The target was a cupin type-2 domain-containing protein from Acetobacteraceae.

Target sequence: MSASRTLPPSARPFTRSAEAETTVITAVEGRPLPGPVRLRTLAVTPSMVFVETTFAPGVGSPPHSHADHDSIVYVVRGRMRVTIGGETWEAGPGDAFQHLPGVVHHMEALEETVTVEVKSPPVRTW

Starting antibody Fv, numbered sequentially along each chain: VH: QVQLQESGPGLVKPSETLSLTCTVSGGSIIGIALTWIRQPPGKGLEWIGYIILSRYTNYNPSLKSRVTISVDTSKSQFSLKLSSVTAADTAVYYCATSGDEDDPFVGVFRVWGHGTTVTVSS VL: DIQMTQSPSSVSASVGDRVTITCRASQGIDFVLAWYQQKPGKAPKLLIYAADILESGVPSRFSGSGSGTDFTLTISSLQPEDFATYYCQQFWSTSITFGQGTKVEIK

Folding the sequences together gives this model.
């Protein structure tokens, strides 16, 4: 785990949605995104970070992988094409998928899509 | 920069377990894909598998039932065990990795050991 | 498993020649492909990753192209040190596979 990108734990155990910090990100894991993405960090513990991400239609991530964390993604609303380890699905509300270390993945929103994601350990990928 | 060196016995009897160690120096063993690749004499390269973060393994499906890759972080080493070997397992064995955790492509092998020859013979 | 098929199996060429090696994947792998050079008795050396990105320190006479299923490695003007075997590799799926290799020999 790289200490240089580990997020510090949240100071409080509760986060109001209106108070969550919003970041517009243009890259993930050093790779440029095809368009800007809105990211909100909802909570950080010593073990994990929980983020919410909003994608405009056609926006997502290019194929990439990572070695220093795993993650689980859950679709809150919208529809997203996801490719993981060479297999492709369309994910809609209530669907979940995982990005294990070493597995090439990418995704593209087919309409405005909101996801939440847990990463462990709590690394900044943006 | 990460540097890799294979070690282990060069001769293994049929039906026994091939056991190799790769020593990692010049960088962290954490957060990179610690990989084994082999090359039979006169033939091409075959990926055996890797381990990440001491527990996320991914193995070649054709070898998966016989392969274990493990890590000893205190020694900066990772190992290959290949059970029930036959003459078909005779090869040069390489350890490899992408080089550092900043790489967006973990399955690209930028750093290689020198290779160690293992012969399976009675 | 995704099969990677290289063509040709070997090529005889002279210094200064343009050499083209192809790699075909049995299914689409986007741009998630690498090329390696291997000389006898040595470990492979990464030349190109992500189909067309030249690895640091690799001479600019090497280039890669392609996406999907069809990929090409080109050596624009062959040098004496380029006589070697070349391998493509996909890392799109969780089962990493290499092509069978292409040997570039002196004519």
């Amino acid at each position: 785990m790289s200490a240089s990108r580990t997020l510090p734990p949240s100071a409080r155990p509760f986060t109001r949605s209106a108070e969550a910090e919003t970041t517009v990100i243009t890259a993930v894991e050093g790779r440029p995104l095809p368009g800007p993405v809105r990211l909100r960090t909802l909570a950080v513990t010593p073990s994990m970070v929980f983020v919410e991400t909003t994608f405009a239609p056609g926006v997502g991530s290019p194929p990439h992988s990572h070695a220093d964390h795993d993650s689980i993604v859950y679709v809150v609303r919208g529809r997203m094409r996801v490719t993981i380890g060479g297999e492709t699905w369309e994910a809609g509300p209530g669907d979940a998928f995982q990005h294990l270390p070493g597995v090439v993945h990418h995704m593209e929103a087919l309409e405005e899509t909101v996801t939440v994601e847990v990463k462990s350990p709590p690394v900044r990928t943006w | 920069q990460v540097q890799l060196q294979e070690s282990g016995p060069g001769l293994v009897k049929p039906s026994e377990t091939l056991s190799l160690t790769c020593t990692v120096s010049g960088g962290s063993i954490i957060g990179i894909a610690l990989t084994w690749i082999r090359q039979p004499p006169g033939k091409g390269l075959e990926w055996i598998g890797y381990i990440i973060l001491s527990r996320y393994t991914n193995y070649n499906p054709s070898l998966k039932s016989r392969v274990t890759i493990s890590v000893d972080t205190s020694k900066s080493q990772f190992s290959l065990k290949l059970s029930s070997v036959t003459a078909a397992d005779t090869a040069v064995y390489y350890c490899a990795t992408s080089g550092d955790e900043d790489d967006p492509f973990v399955g690209v092998f930028r750093v290689w050991g020198h290779g160690t020859t293992v012969t399976v013979s009675s | 498993d995704i099969q990677m098929t290289q063509s040709p199996s070997s090529v005889s060429a002279s210094v200064g020649d343009r050499v083209t090696i192809t790699c075909r994947a049995s299914q689409g792998i986007d741009f998630v492909l690498a090329w390696y050079q291997q000389k006898p008795g040595k470990a492979p050396k990464l030349l190109i990753y992500a189909a067309d990105i030249l690895e640091s320190g690799v001479p600019s006479r090497f280039s890669g192209s392609g996406s999907g299923t069809d990929f090409t490695l080109t050596i624009s003007s062959l040098q004496p040190e380029d006589f070697a075997t070349y391998y493509c590799q996909q890392f799109w799926s969780t089962s990493i596979t290499f092509g069978q290799g292409t040997k570039v020999e002196i004519k």

Every structure and binding outcome described here was computed, not measured in an experiment.

The first mutant combined two substitutions: heavy proline 104 to serine and light tryptophan 92 to tyrosine. In the starting design, the initial reference, heavy Pro104 rested against target Arg31 and hydrogen-bonded through its backbone to target Ser65. Light Trp92 lay against target Pro63, Thr83 and Gly86. For this mutant, predicted affinity rose, and it became the reference.

Heavy Ser104 kept the proline's contacts. Light Tyr92 stayed on target Thr83 and Gly86 and gained packing and a hydrogen bond with target His106, while light Asp30 took over the contact with target Pro63. Heavy Val106 stopped packing against target Ser65. A tyrosine hydroxyl is a plausible partner for histidine, but the paired substitutions could not be credited separately.

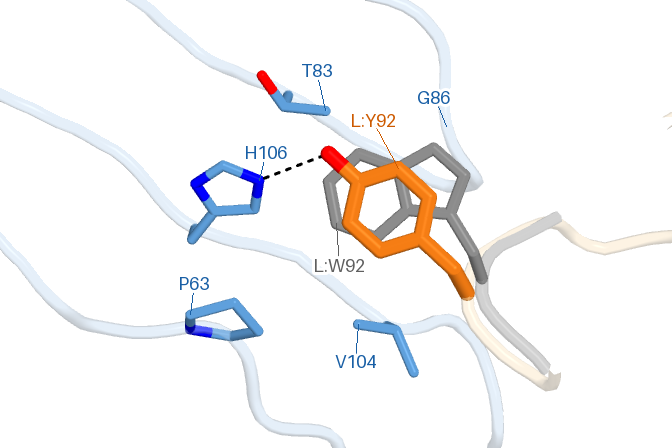
Light tryptophan 92 to tyrosine near target Pro63, Thr83, Gly86 and His106, with the old side chain gray, the new one orange and the target blue. Dashes in these pictures mark polar contacts in a single prediction; the discussion ignores those that don't recur across predictions.

Heavy phenylalanine 105 to glutamine replaced a CDR-H3 ring that leaned on target Arg31. In the computational screen, this substitution was predicted to weaken binding, and the reference was kept. The glutamine made no lasting contact with the target, probably because a flexible, polar side chain could not supply the broad, flat surface of the ring.

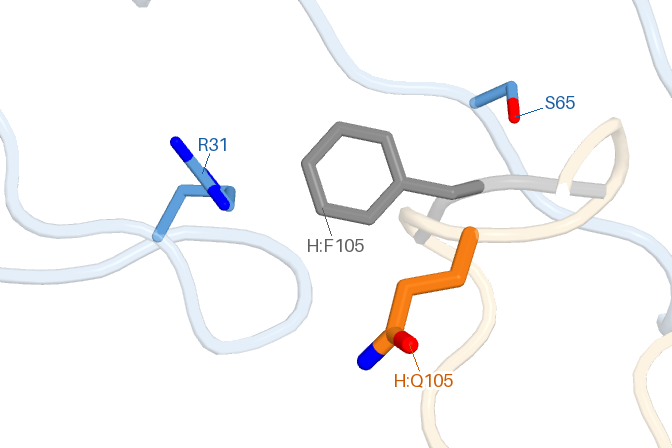
Heavy phenylalanine 105 to glutamine, with target Arg31 and Ser65.

Light phenylalanine 31 to aspartate altered a CDR-L1 residue that lay against target Pro63. The prediction here was that binding went up, and the mutant became the reference. Light Asp31 formed a salt bridge with target Arg31, and heavy Phe105 now reached target Pro63. The likely benefit was that the arginine's positive charge gained a partner while the proline remained covered.

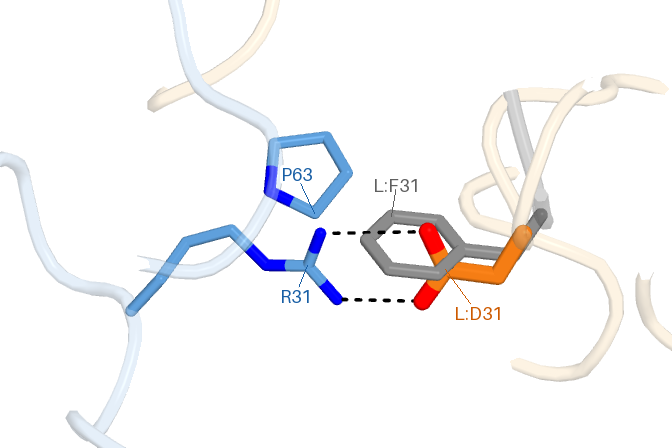
Light phenylalanine 31 to aspartate, beside target Arg31 and Pro63.

In CDR-L3, light phenylalanine 91 to aspartate replaced a ring that only grazed target Val104. The model suggested that this substitution enhanced recognition of the target, and it was carried into the reference. The aspartate made equally little contact with target Val104. Elsewhere, a hydrogen bond from the heavy Ser104 backbone to the target Ser65 side chain disappeared, as did the packing of light Thr94 against target Val103. These contacts did not explain the gain.

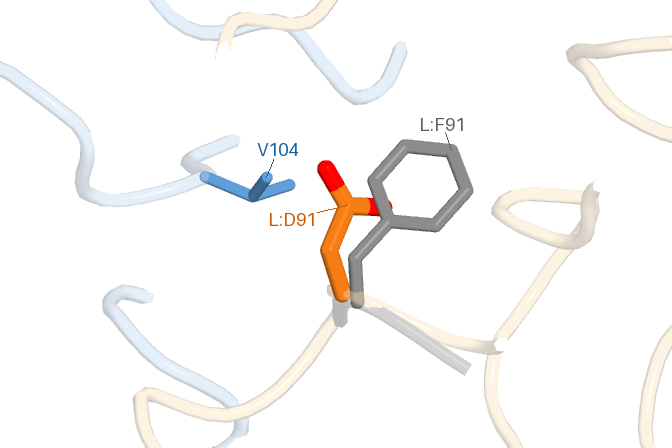
Light phenylalanine 91 to aspartate, with target Val104.

Light threonine 94 to tyrosine enlarged a residue at the fringe of target Gly85 and Val103. When it was introduced into the reference, predicted binding held about steady, and the threonine was retained. The tyrosine settled against both target residues, and heavy Tyr56 gained packing against target Asp70. Covering more surface at this edge apparently added little.

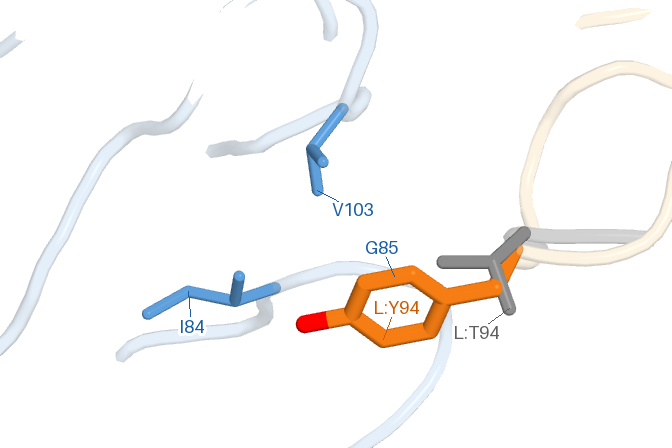
Light threonine 94 to tyrosine, near target Ile84, Gly85 and Val103.

Heavy serine 104 to glycine removed a side chain altogether. In the reference, the serine hydrogen-bonded to the backbone of target Glu29, touched target Arg31 and paired backbone to backbone with target Ser65. For the glycine mutant, predicted affinity stayed roughly level, and the reference was unchanged.

Glycine kept the pairing with target Ser65 and bonded to target Glu29 through its own backbone. It no longer packed against target Arg31, and heavy Phe105 lost its contact with target His64. The main chain seemed able to do much of the work at this position.

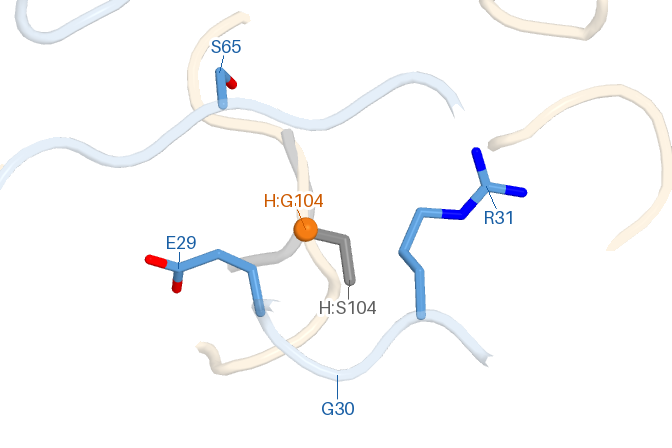
Heavy serine 104 to glycine, among target Glu29, Gly30, Arg31 and Ser65.

Heavy serine 104 to proline restored the starting residue where the serine met target Glu29, Arg31 and Ser65. This substitution was predicted to leave binding essentially unchanged, so the serine stayed. Proline lost the hydrogen bond to target Glu29 but preserved the other contacts, and heavy Glu101 reached target Arg5. The serine hydroxyl therefore seemed dispensable. This also hinted that light Tyr92 had driven the first mutant's gain, although the surrounding sequence had changed since then.

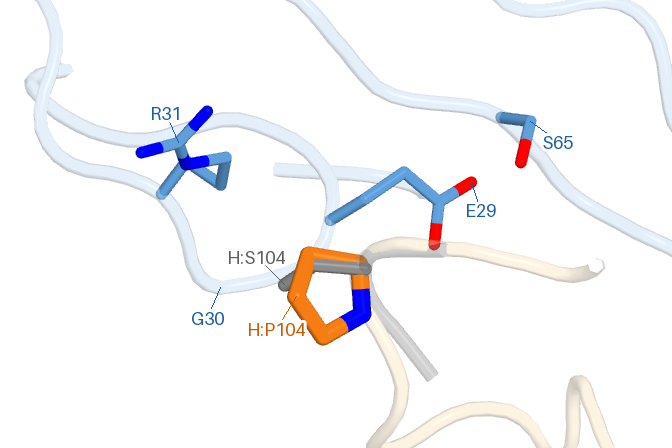
Heavy serine 104 to proline, with target Glu29, Arg31 and Ser65.

The next mutant paired heavy leucine 53 to asparagine with heavy valine 106 to proline. The leucine only brushed target Ala67, Asp68, His69 and Pro101. The valine nestled against target Ser65, His66, Ala67 and Gly102, with a hydrogen bond from its backbone to that serine. The computed call was that binding went down, and neither substitution was kept.

Heavy Asn53 gained a hydrogen bond to the backbone of target Ala67. Heavy Pro106 lost the bond to target Ser65 and the contact with target Gly102, and heavy Phe105 came away from target His64. Proline has no backbone amide hydrogen to donate, which could account for the decline, though the asparagine may also have contributed.

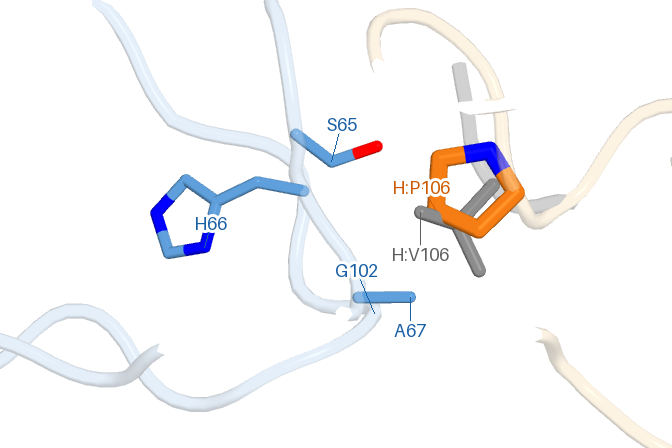
Heavy valine 106 to proline, near target Ser65, His66, Ala67 and Gly102.

Heavy aspartate 100 to lysine was then tried together with heavy serine 104 to aspartate. Heavy Asp100 had no persistent target contact, whereas the serine engaged target Glu29, Arg31 and Ser65. The model suggested that the pair greatly hindered recognition, and the reference stood.

Heavy Lys100 found no target partner either. Heavy Asp104 still met target Arg31 and Ser65 but lacked the hydrogen bond to target Glu29. Repulsion from that glutamate, or a disturbance of the loop by the charge reversal at heavy position 100, might have been responsible. This mutant alone could not distinguish them.

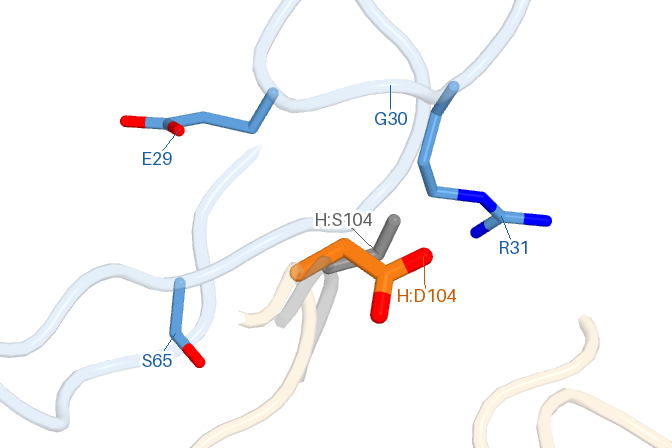
Heavy serine 104 to aspartate in the double mutant, with target Glu29, Arg31 and Ser65.

Another pairing joined heavy valine 106 to leucine with light threonine 94 to tryptophan. The valine sat against target Ser65, His66, Ala67 and Gly102, while the threonine skimmed target Gly85 and Val103. When both substitutions were introduced, predicted binding declined sharply, and they were discarded.

Heavy Leu106 retained target His66 and Ala67 but lost target Gly102, along with both packing and hydrogen bonding to target Ser65. Light Trp94 rested on target Gly85, and the heavy Ser104 backbone regained its bond to the target Ser65 side chain. Leucine may have been too long for the valine's niche, but a cost from the bulky tryptophan could not be excluded.

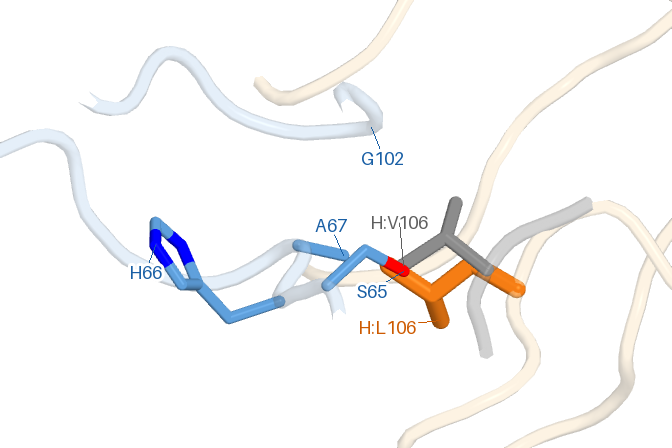
Heavy valine 106 to leucine, beside target Ser65, His66, Ala67 and Gly102.

Light aspartate 31 to phenylalanine put the original ring in place of the residue that formed a salt bridge with target Arg31. For this mutant, predicted affinity fell relative to the reference, so the aspartate remained. The ring lay against target Arg31 and Pro63, and packing returned between heavy Tyr56 and target Asp70 and between light Thr94 and target Val103. The charge pair was apparently worth more than all of this added contact.

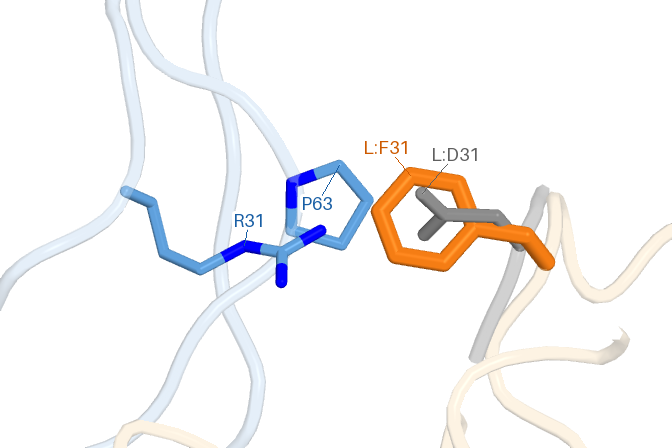
Light aspartate 31 to phenylalanine, with target Arg31 and Pro63.

Heavy phenylalanine 105 to serine replaced a ring that by now touched target Arg31, Pro63, His64 and Val104. In the screen, this substitution was predicted to weaken binding severely, and it was set aside. The serine held no stable target contact, and neighboring heavy Ser104 lost its hydrogen bond to target Glu29. Together with the glutamine result, this suggested that the site needed a large nonpolar surface, which may also have steadied the loop.

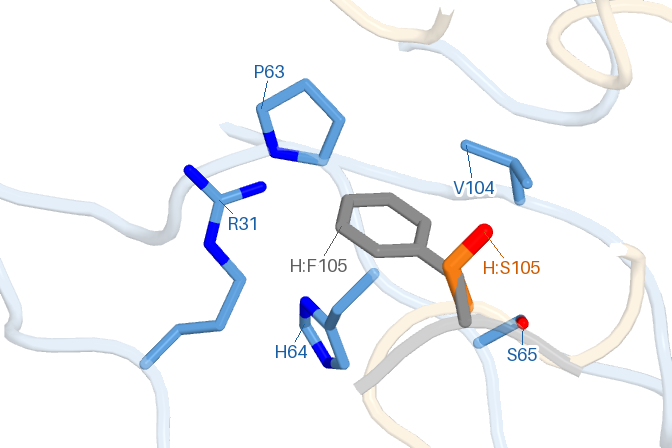
Heavy phenylalanine 105 to serine, among target Arg31, Pro63, His64 and Val104.

In CDR-H2, heavy leucine 53 to glutamine changed the residue that lightly brushed target Ala67, Asp68, His69 and Pro101. Predicted binding was about flat, and the leucine was kept. Like the earlier asparagine, glutamine hydrogen-bonded to the backbone of target Ala67, perhaps merely replacing a bond to water. That tolerance pointed toward heavy Pro106 as the liability in the earlier pair, although asparagine itself was never tested alone.

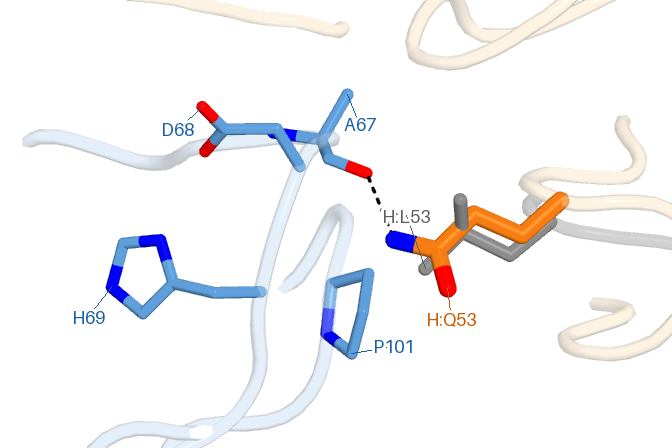
Heavy leucine 53 to glutamine, near target Ala67, Asp68, His69 and Pro101.

Heavy glycine 31 to phenylalanine added a ring in CDR-H1, where the glycine had only glancing contact with target Met1, Ala67 and Asp68. The model suggested that this had little effect on recognition, and the reference was retained. The ring came to rest against target Asp68, a charged residue that probably offered little reward for hydrophobic packing.

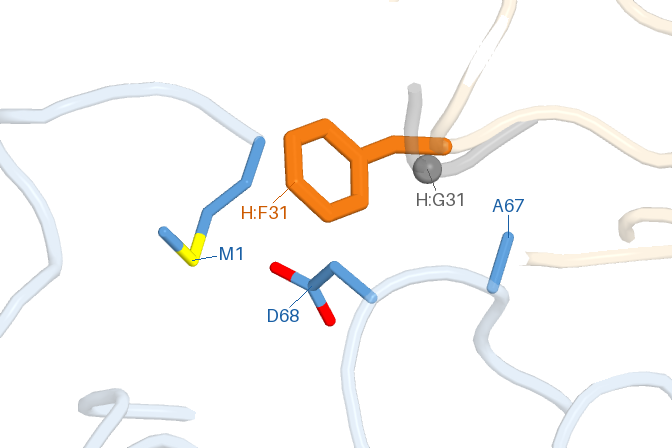
Heavy glycine 31 to phenylalanine, with target Met1, Ala67 and Asp68.

Heavy serine 104 to aspartate was next made alone, again replacing the residue in contact with target Glu29, Arg31 and Ser65. When it was introduced into the reference, predicted binding declined, and the serine was kept.

The aspartate preserved the contacts with target Arg31 and Ser65 but not the hydrogen bond to target Glu29. Proline had lost that bond without penalty, so the likelier cause was a negative charge placed near the glutamate. The decline was smaller than in the double mutant, implying that heavy Lys100 had added a cost there despite having no steady contact.

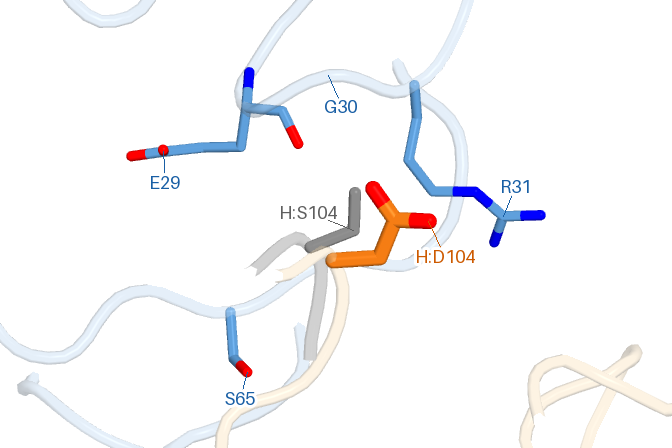
Heavy serine 104 to aspartate alone, among target Glu29, Gly30, Arg31 and Ser65.

Heavy aspartate 103 to glutamate lengthened an acidic side chain that scarcely reached target Glu29 and Ser65. For this mutant, computed affinity stayed about level, leaving the reference in place. The glutamate made only marginal contact with target Glu29. With the charge conserved and no firm interaction at stake, there was probably little to gain or lose.

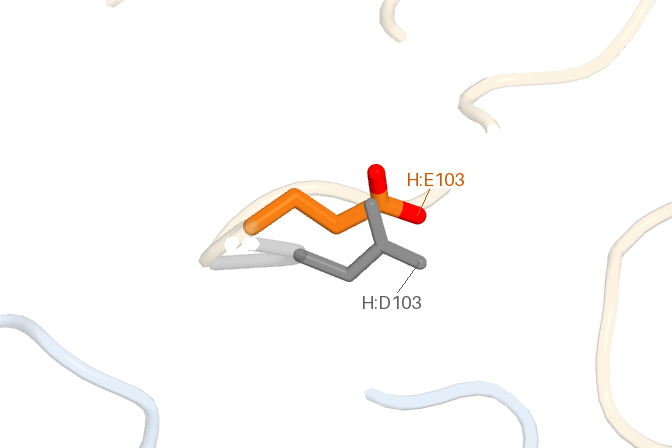
Heavy aspartate 103 to glutamate, with no target residue near enough to be drawn.

Light aspartate 31 to lysine reversed the charge of the residue paired with target Arg31. This substitution was predicted to weaken binding and was not adopted. The salt bridge vanished, and the lysine found no steady partner, as might be expected for a positive side chain facing an arginine. Aspartate's advantage over both lysine and phenylalanine suggested that complementary charge mattered here.

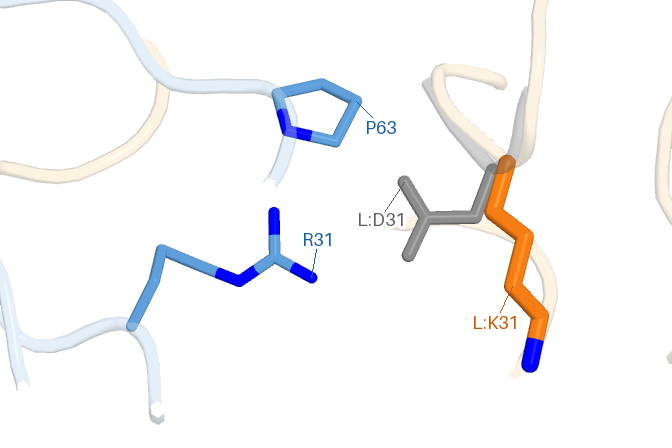
Light aspartate 31 to lysine, beside target Arg31 and Pro63.

The best design overall was the reference established by the fourth mutant. It carried heavy proline 104 to serine, light phenylalanine 31 to aspartate, light phenylalanine 91 to aspartate and light tryptophan 92 to tyrosine. It was predicted to bind far better than the starting antibody, and its interface was modelled with confidence.

Final sequence: VH: QVQLQESGPGLVKPSETLSLTCTVSGGSIIGIALTWIRQPPGKGLEWIGYIILSRYTNYNPSLKSRVTISVDTSKSQFSLKLSSVTAADTAVYYCATSGDEDDSFVGVFRVWGHGTTVTVSS VL: DIQMTQSPSSVSASVGDRVTITCRASQGIDDVLAWYQQKPGKAPKLLIYAADILESGVPSRFSGSGSGTDFTLTISSLQPEDFATYYCQQDYSTSITFGQGTKVEIK

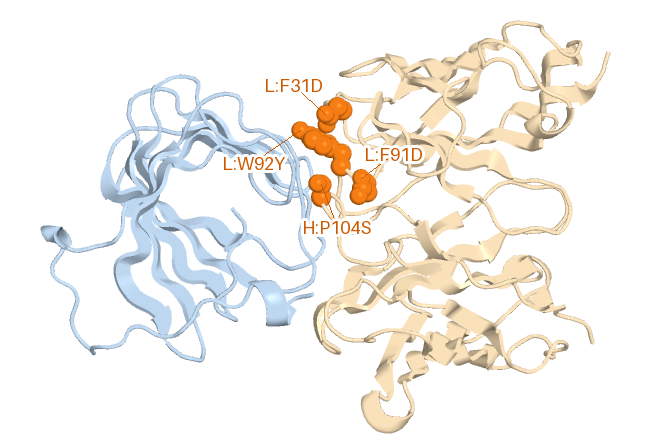
The final complex, with the target pale blue, the antibody pale orange and the side chains that differ from the start as orange spheres.

Against this target, the predictions favored an interface centered on CDR-H3. Heavy position 105 did best with an aromatic ring against target Arg31, Pro63, His64 and Val104. Heavy position 106 appeared to suit a compact valine whose backbone could bond to target Ser65, though its replacements were tested only in pairs. Heavy position 104 paired its backbone with target Ser65 and accepted serine, glycine or proline. In CDR-H2, heavy Tyr50, Ile52 and Tyr56 supplied contacts with target Ala67, Asp70, Pro101 and Gly102 but were never varied.

On the light chain, the predictions favored aspartate at position 31 opposite target Arg31, and probably tyrosine at position 92 beside target His106, with light Asp30 and Val32 covering target Pro63. They also preferred aspartate to phenylalanine at light position 91, for reasons the contacts did not reveal. They disfavored smaller polar residues at heavy 105, a negative charge at heavy 104 and loss of the acid at light 31, and less certainly proline or leucine at heavy 106 and lysine at heavy 100. Extra contacts at the rim, at heavy 31, heavy 53 or light 94, brought no predicted gain.